# Minibinder variants against a halobacterial acetate–CoA ligase

The target is acetate–CoA ligase (ADP-forming) from Halobacteria, possibly a single domain of it.

Target sequence: MVPINPNRKTILGIDCYAEISAAPDPRSLDLAIVVVPANLVVDVVRQAGEVDIPNVVVITAGFSERGIEGEQRERELTAVAEQYDLNLIGPNCVGVINTSNGLNATFLRGTPREGSISLMSQSGAFISAVLGWATQHGIGFNNVVSLGNEAVLDEVDLIDEWGRDPDTDVILAYLENIDDGRAFIETAREVTAHTPIVVIKVERKPELRLQHRIPARLRAVIRPTKQASCVR

Starting binder: MDIFILTFKEEEIKKFLSAARRLRKSDDDDDDEVEKARKFFSLIFRILKLLIIAKRNGDGDELVPEARELFEEFGGSYEII

Computed backbone of the complex, before any changes:
């Protein structure tokens, strides 16, 4: 881990650098975890893109969930991610965990046991609750992803990725909003040929356009079939 | 394999999350909402365990119906893709 903070010389006994380009061999880094104040995030993500760091997690809040200024900041963030072809999780999330490589890029205490459940959630509170239960009951995970605002990567991208992941046996998703319900269902049909998906879907009261984006029933299904006829 | 969708009203899931925080603090709480949260997580992880076994063995004919029965006992709706 390479700490980046212009106001510190060391963090936890490790040399700290004022900016990404000042770190030793910055192009060898695979992931940037961004926790700086919201007004600094876009510049830090750009710096990561300039040195070809391909993966970014933005934990920082203060984007599209915070009104007009936040929406503008998120559009700038998305534009930078597109310019550098970044895989970006967030903003406004609790982070990511991968147990197979020992990654814990979250504010959460402790890493869950290794297992084959890959979890995504639009709610950090759900992640905290599930991991608390799982720890008490010896249940392990492969991936845990807090989706946040989904400025770049979304639930469709994750089920597609995890459908090809040999370390994922089942996908658990907590979803409050699915922006493109058709894309989700089409991708889920392909994925569930080999990998089961369990979705905990929050149904909101019919009072906003959210109902128009998500079909009243995310339950219209065609069984995946090898001869067009799985017995299910 | 299948996609299983459990749909919850927003107020119900908020109660579950609040109760789940209390589960971490005490095991002797007899609150109905804490017990519902305990049953919810127990059910979900039983279903996930069954689905893991079904995927690894390539034999979903028996285990997937068992998972469906567990979903139905919880009183949620489910879909098959």
């Amino acid at each position: 881990m390479v700490p980046i903070n212009p106001n510190r010389k060391t963090i936890l006994g490790i040399d700290c650098y004022a900016e990404i380009s000042a770190a030793p061999d910055p192009r060898s880094l695979d992931l940037a975890i961004v926790v700086v104040p919201a007004n600094l995030v876009v510049d830090v993500v750009r710096q990561a893109g300039e040195v070809d760091i391909p993966n970014v997690v933005v934990i920082t809040a203060g984007f599209s969930e915070r009104g007009i200024e936040g929406e503008q900041r998120e559009r700038e963030l998305t534009a930078v991610a597109e310019q550098y072809d970044l895989n970006l999780i967030g903003p406004n999330c609790v982070g990511v965990i991968n147990t197979s490589n020992g990654l814990n890029a979250t504010f959460l205490r402790g890493t869950p046991r290794e297992g084959s459940i890959s979890l995504m959630s639009q709610s950090g509170a759900f992640i905290s609750a599930v991991l608390g239960w799982a720890t008490q009951h010896g249940i392990g995970f492969n991936n845990v992803v807090s989706l946040g605002n989904e400025a770049v990567l979304d639930e469709v991208d994750l089920i597609d990725e995890w459908g090809r992941d040999p370390d994922t046996d089942v996908i658990l998703a907590y979803l409050e909003n699915i922006d493109d319900g058709r894309a989700f269902i089409e991708t889920a049909r392909e994925v569930t040929a080999h990998t089961p998906i369990v979705v905990i879907k929050v149904e909101r009261k019919p009072e906003l356009r959210l109902q128009h984006r998500i079909p009243a029933r995310l339950r219209a299904v065609i069984r995946p079939t090898k001869q067009a006829s799985c017995v299910r | 394999m299948d996609i299983f969708i459990l749909t919850f009203k927003e107020e119900e899931i908020k109660k579950f999350l609040s109760a789940a925080r209390r589960l971490r603090k005490s095991d002797d709480d007899d609150d109905d909402e804490v017990e519902k949260a305990r049953k919810f997580f127990s059910l979900i992880f039983r279903i996930l365990k069954l689905l893991i076994i079904a995927k690894r063995n390539g034999d979903g004919d028996e285990l997937v119906p068992e998972a469906r029965e567990l979903f139905e006992e919880f009183g949620g709706s489910y879909e098959i893709i």

All structures here are computed rather than measured, as is every verdict on whether an edit strengthens, weakens or maintains binding.

## 1. F8→D

The binder edit F8→D is predicted to be harmful relative to the starting design, which remains the baseline. F8 lies in the binder's strand, making backbone hydrogen bonds to target K201 and E203 while its ring rests on I200. Aspartate keeps the bonds but loses the packing, probably because a short, charged side chain suits isoleucine poorly.

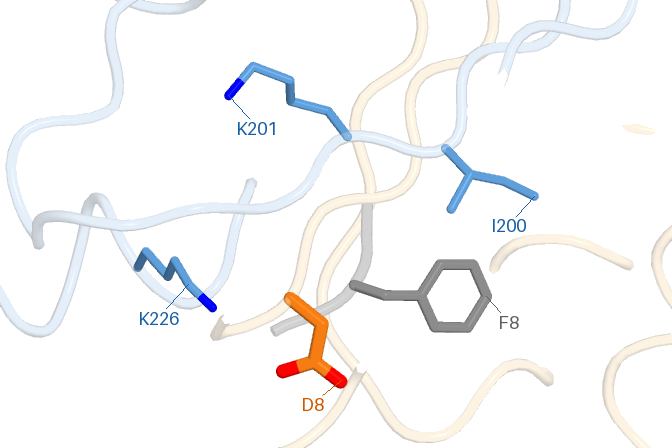
F8→D beside target I200, K201 and K226, with the old side chain gray, the new one orange and target residues blue. These views use one predicted model apiece and draw its polar contacts as dashes; the text counts only contacts that most of the models share.

## 2. T7→R

T7→R comes out level with the baseline in the prediction and is not kept. Threonine at this strand position packs against target E203, and arginine adds a salt bridge to that contact. The charge pair brings no evident gain, perhaps because it must compete with water.

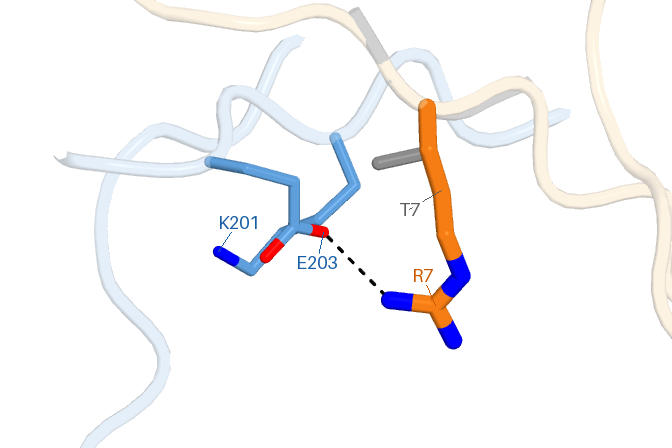
T7→R with target K201 and E203.

## 3. F45→W

The calculation has no preference for F45→W, so phenylalanine stays. From the binder's second helix, F45 reaches a hydrophobic patch of target I117, V130, W133, I139 and F141. Tryptophan loses V130 and F141, the binder shifts, and its K55 gives up a salt bridge to target D169. The patch appears to accommodate a larger ring without rewarding it.

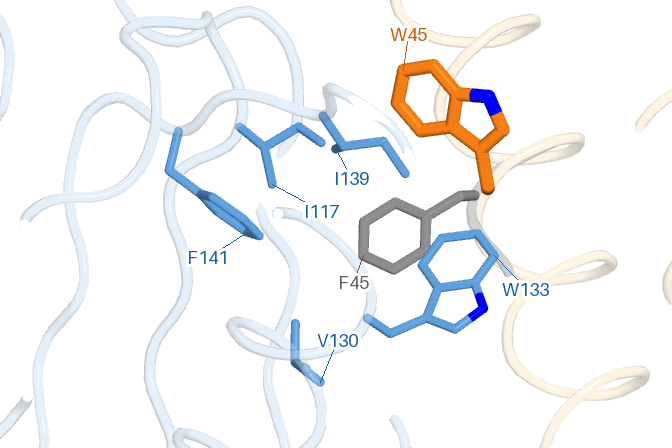
F45→W among target I117, V130, W133, I139 and F141.

## 4. I80→N

I80→N comes out ahead in the prediction and becomes the baseline. Neither residue at this loop position near the binder's C-terminus touches the target consistently. Elsewhere, binder I52 gains target I117, and binder K55 gains H194 while losing its D169 salt bridge. A polar residue may suit the tail better, but the contacts offer no direct explanation.

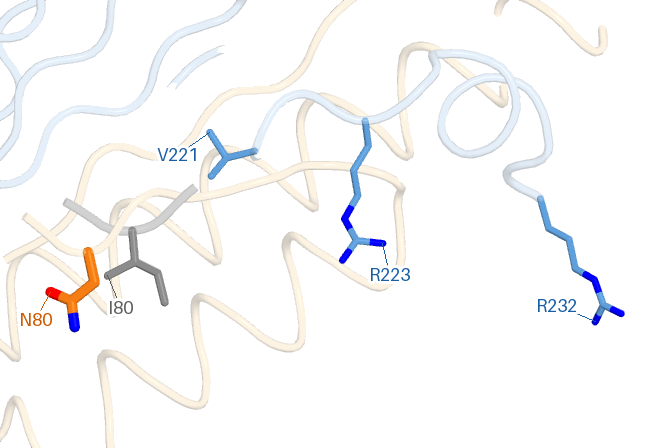
I80→N near target V221, R223 and R232.

## 5. I3→P

I3→P is disfavored by the calculation and dropped. At the start of the binder's strand, isoleucine lies against target V199, whereas proline meets T192. The binder moves, and its D2 loses a backbone hydrogen bond to target I197. Proline's constrained backbone probably disturbs the pairing between binder and target strands.

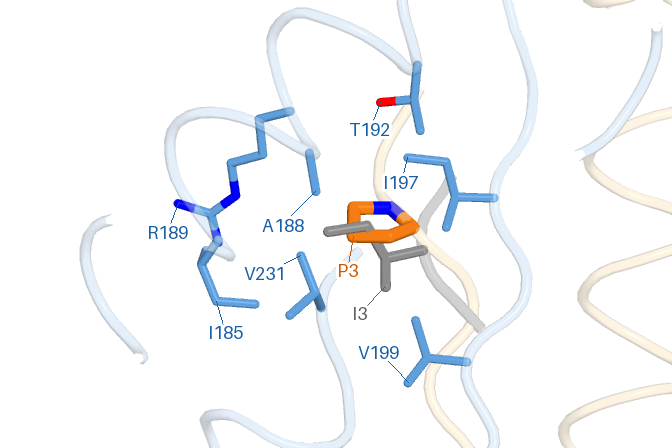
I3→P with target residues including T192, I197 and V199.

## 6. R24→L

R24→L is predicted to be harmless but no improvement, and the baseline stands. Arginine, on the binder's first helix, hydrogen-bonds to target S128 and packs against G132. Leucine keeps G132, adds W133 and makes a backbone hydrogen bond to Q136. The new contacts on this target helix seem roughly to repay the lost one.

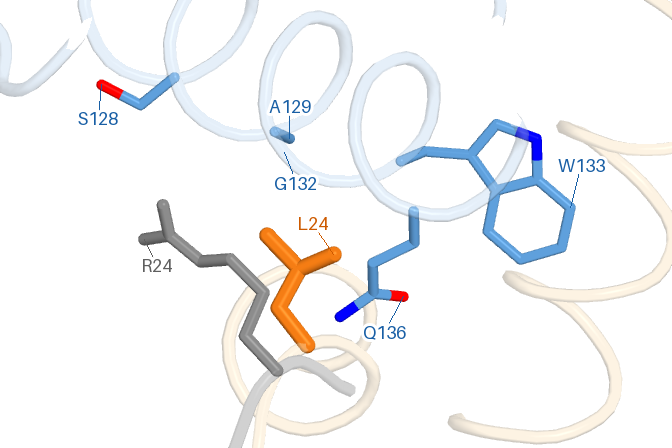
R24→L against target S128, A129, G132, W133 and Q136.

## 7. R38→L + G75→W

Together, R38→L + G75→W come out behind in the prediction and are discarded. In the binder's second helix, R38 lies against target W133, which leucine only grazes. Loop residue G75 brushes target Q227 and A228, while tryptophan finds no lasting partner. Weaker coverage of W133 or reduced loop flexibility could be responsible, and this variant cannot separate them.

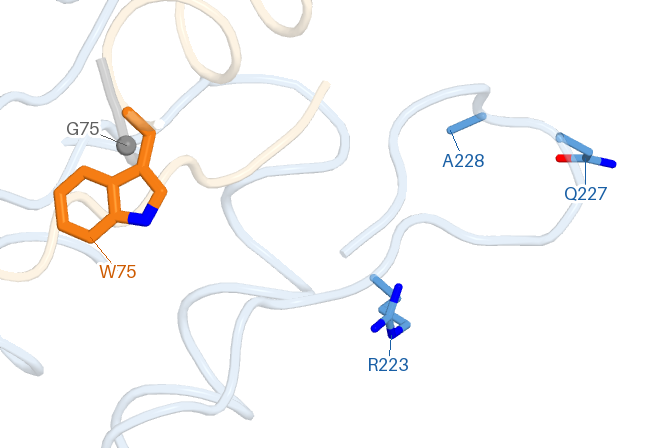
G75→W near target R223, Q227 and A228.

## 8. R56→Y

R56→Y is predicted to be very harmful, so arginine stays. R56, late in the binder's second helix, forms a salt bridge with target D169. Tyrosine still packs there but offers only a neutral hydrogen bond. Binder M1 also loses its backbone bond to target T192, and binder I52 leaves I117. Although neighboring K55 picks up a salt bridge to D169, the result suggests that this acidic loop needs the positive charge at position 56 itself.

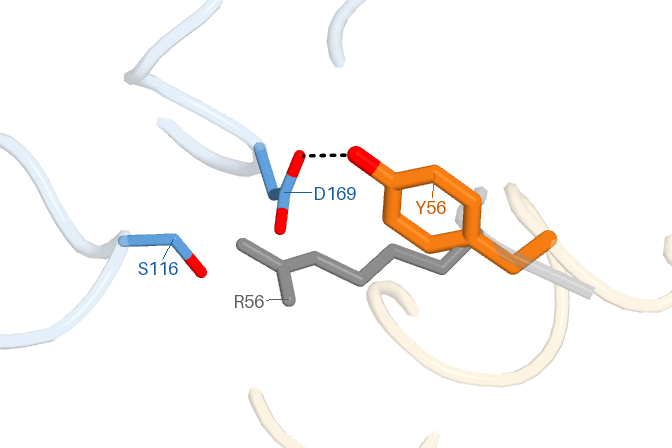
R56→Y with target S116 and D169.

## 9. F40→W + L51→V

The calculation disfavors F40→W + L51→V, and neither second-helix edit is kept. F40 covers target I200, but tryptophan contacts F126 instead, with binder I44 taking over I200. Valine retains leucine's partners, target V170 and P196, although binder K55 loses its hold on T168 and H194. Either the bulkier ring or the shorter, less helix-friendly valine might unsettle the fit.

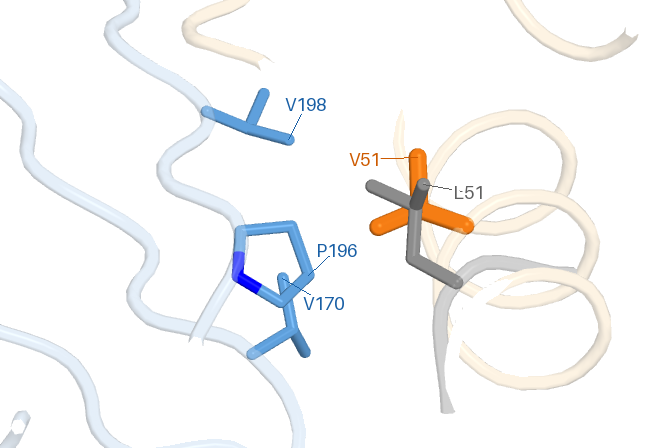
L51→V beside target V170, P196 and V198.

## 10. I52→V + S77→R

I52→V + S77→R falls behind in the prediction and is set aside. In the binder's second helix, valine keeps target I117 and V170 but no longer reaches D169. Loop position 77 only skims target V221 with either side chain. Binder F45 also trades target I117 and F141 for A134 and H137. Looser helix packing is plausible, though neither edit is isolated.

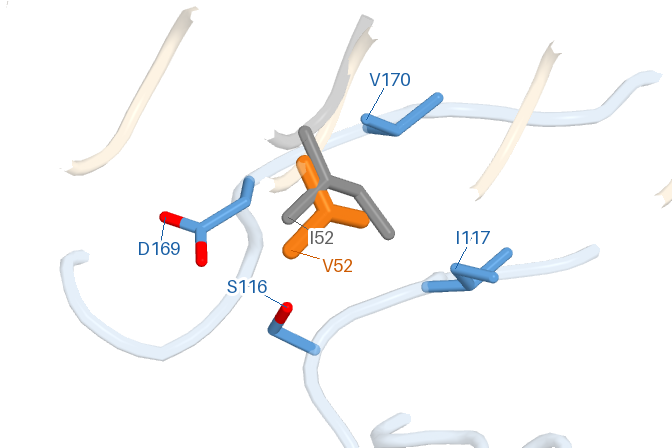
I52→V with target S116, I117, D169 and V170.

## 11. L6→I + R24→L

L6→I + R24→L is predicted to be helpful, and both edits enter the baseline. Position 6 keeps its backbone bonds to target V199 and K201, and isoleucine, a branched residue well suited to strands, adds packing on I200. L24 gives up arginine's bond to target S128, lies against A129 and G132, and makes a backbone hydrogen bond to Q136. The binder also shifts. Since R24→L alone was neutral in variant 6, the gain probably comes from L6→I or from the combination.

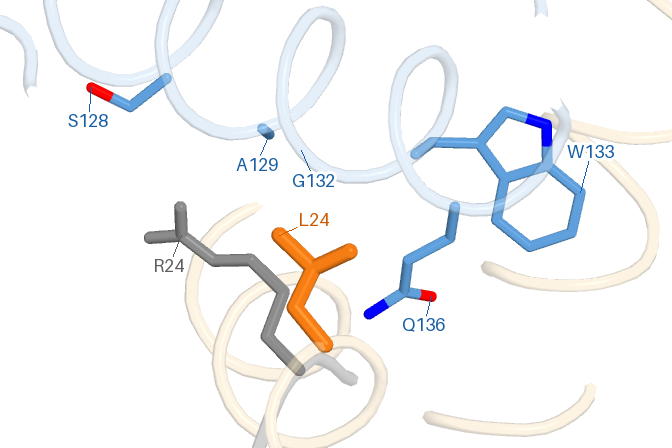
R24→L with target S128, A129, G132, W133 and Q136.

## 12. F4→Y

F4→Y makes no real difference to the calculation and is not adopted. Both residues preserve the strand's backbone bonds to target I197 and V199 and pack against V198. Tyrosine also reaches V221, while binder I3 exchanges I197 and V199 for A188. With strand pairing intact, these side-chain changes appear to balance.

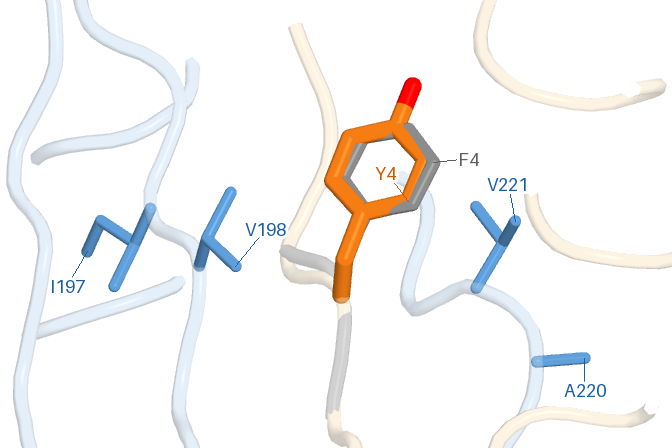
F4→Y with target I197, V198, A220 and V221.

## 13. T7→R

On the current baseline, T7→R comes out far behind in the prediction, so threonine stays. Arginine again adds a salt bridge to target E203, but binder M1 loses H194 and T195, and binder I52 loses I117. The local contacts match the neutral variant 2 and do not explain the drop. The edits adopted since then, including neighboring L6→I, may leave the binder less tolerant of arginine.

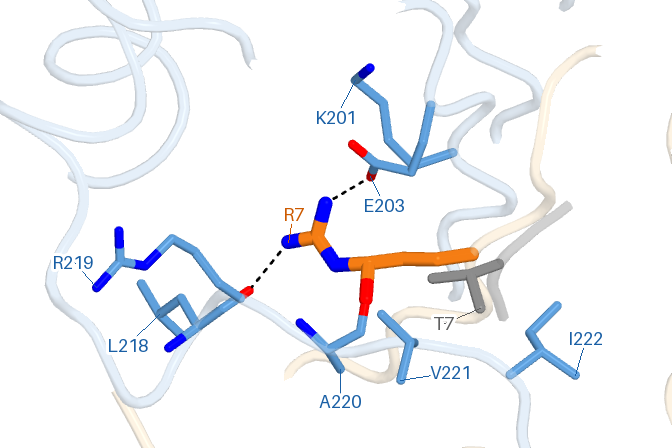
T7→R with target K201, E203 and L218 through I222.

## 14. F45→L

F45→L is predicted to be harmless, though without benefit, and is not carried forward. Leucine holds target W133 and I139 but loses I117 and F141. Binder R38 and L48 also lose W133 and V198, respectively. Taken with variant 3, this suggests that the patch accepts hydrophobic side chains of varied size.

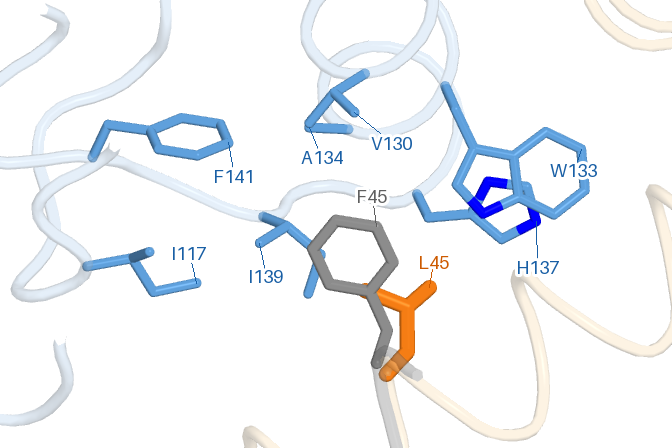
F45→L among target residues including I117, W133, I139 and F141.

## 15. K9→E + L51→G

The calculation strongly disfavors K9→E + L51→G, leaving the baseline unchanged. Strand position 9 hardly meets target E203 before or after, though glutamate brings like charges near each other. Glycine removes the side chain that filled the space against target V170 and P196. The binder shifts, and its I52 leaves target I117. Lost packing and a weakened helix are likely contributors, but the charge reversal cannot be excluded.

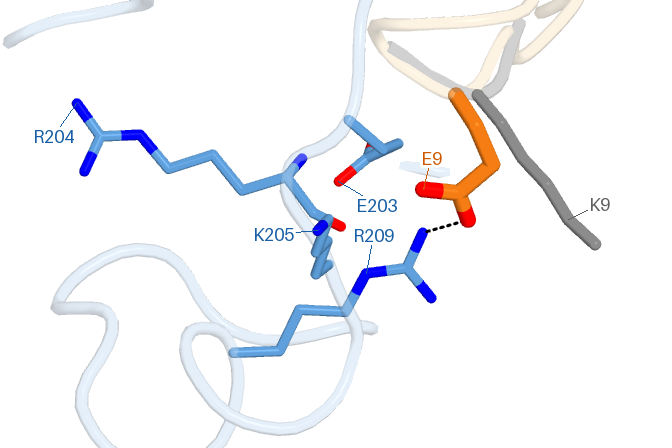
K9→E near target E203, R204, K205 and R209.

## The final design

The best design carries L6→I + R24→L + I80→N. It comes out far ahead of the start in the prediction, with a confidently modelled interface.

Final binder: MDIFIITFKEEEIKKFLSAARRLLKSDDDDDDEVEKARKFFSLIFRILKLLIIAKRNGDGDELVPEARELFEEFGGSYENI

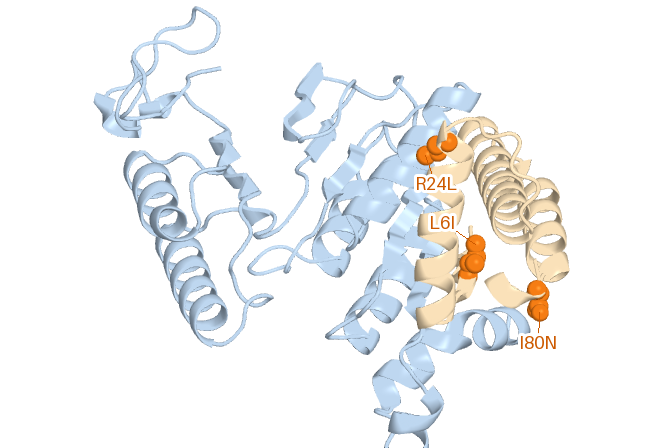
The final complex, with the target pale blue, the binder pale orange and the side chains that differ from the start as orange spheres.

## What the target wants

The predictions favor a binder strand paired backbone to backbone with target I197 through E203, with hydrophobic side chains over I200, supplied here by binder I6, F8 and F40. Binder position 4 accepts phenylalanine or tyrosine. Proline at 3 and aspartate at 8 are disfavored, and threonine is safer than arginine at 7.

The target helix spanning A125 to Q136 meets mostly nonpolar binder residues: F16, L17, L23, L24 and F41, joined by R38 against W133. Binder position 45 tolerates phenylalanine, tryptophan or leucine.

Around target V170, the calculations favor keeping binder L51 and I52. Every variant that shortens either falls behind, although each carries another edit. Next to them, binder K55 hydrogen-bonds to target loops, and R56 supplies the positive charge for D169, which tyrosine replaces poorly.

Away from the direct contacts, asparagine is favored over isoleucine at binder position 80. An added salt bridge is no guarantee of a predicted gain, and an edit that is harmless on one baseline needs checking again on the next.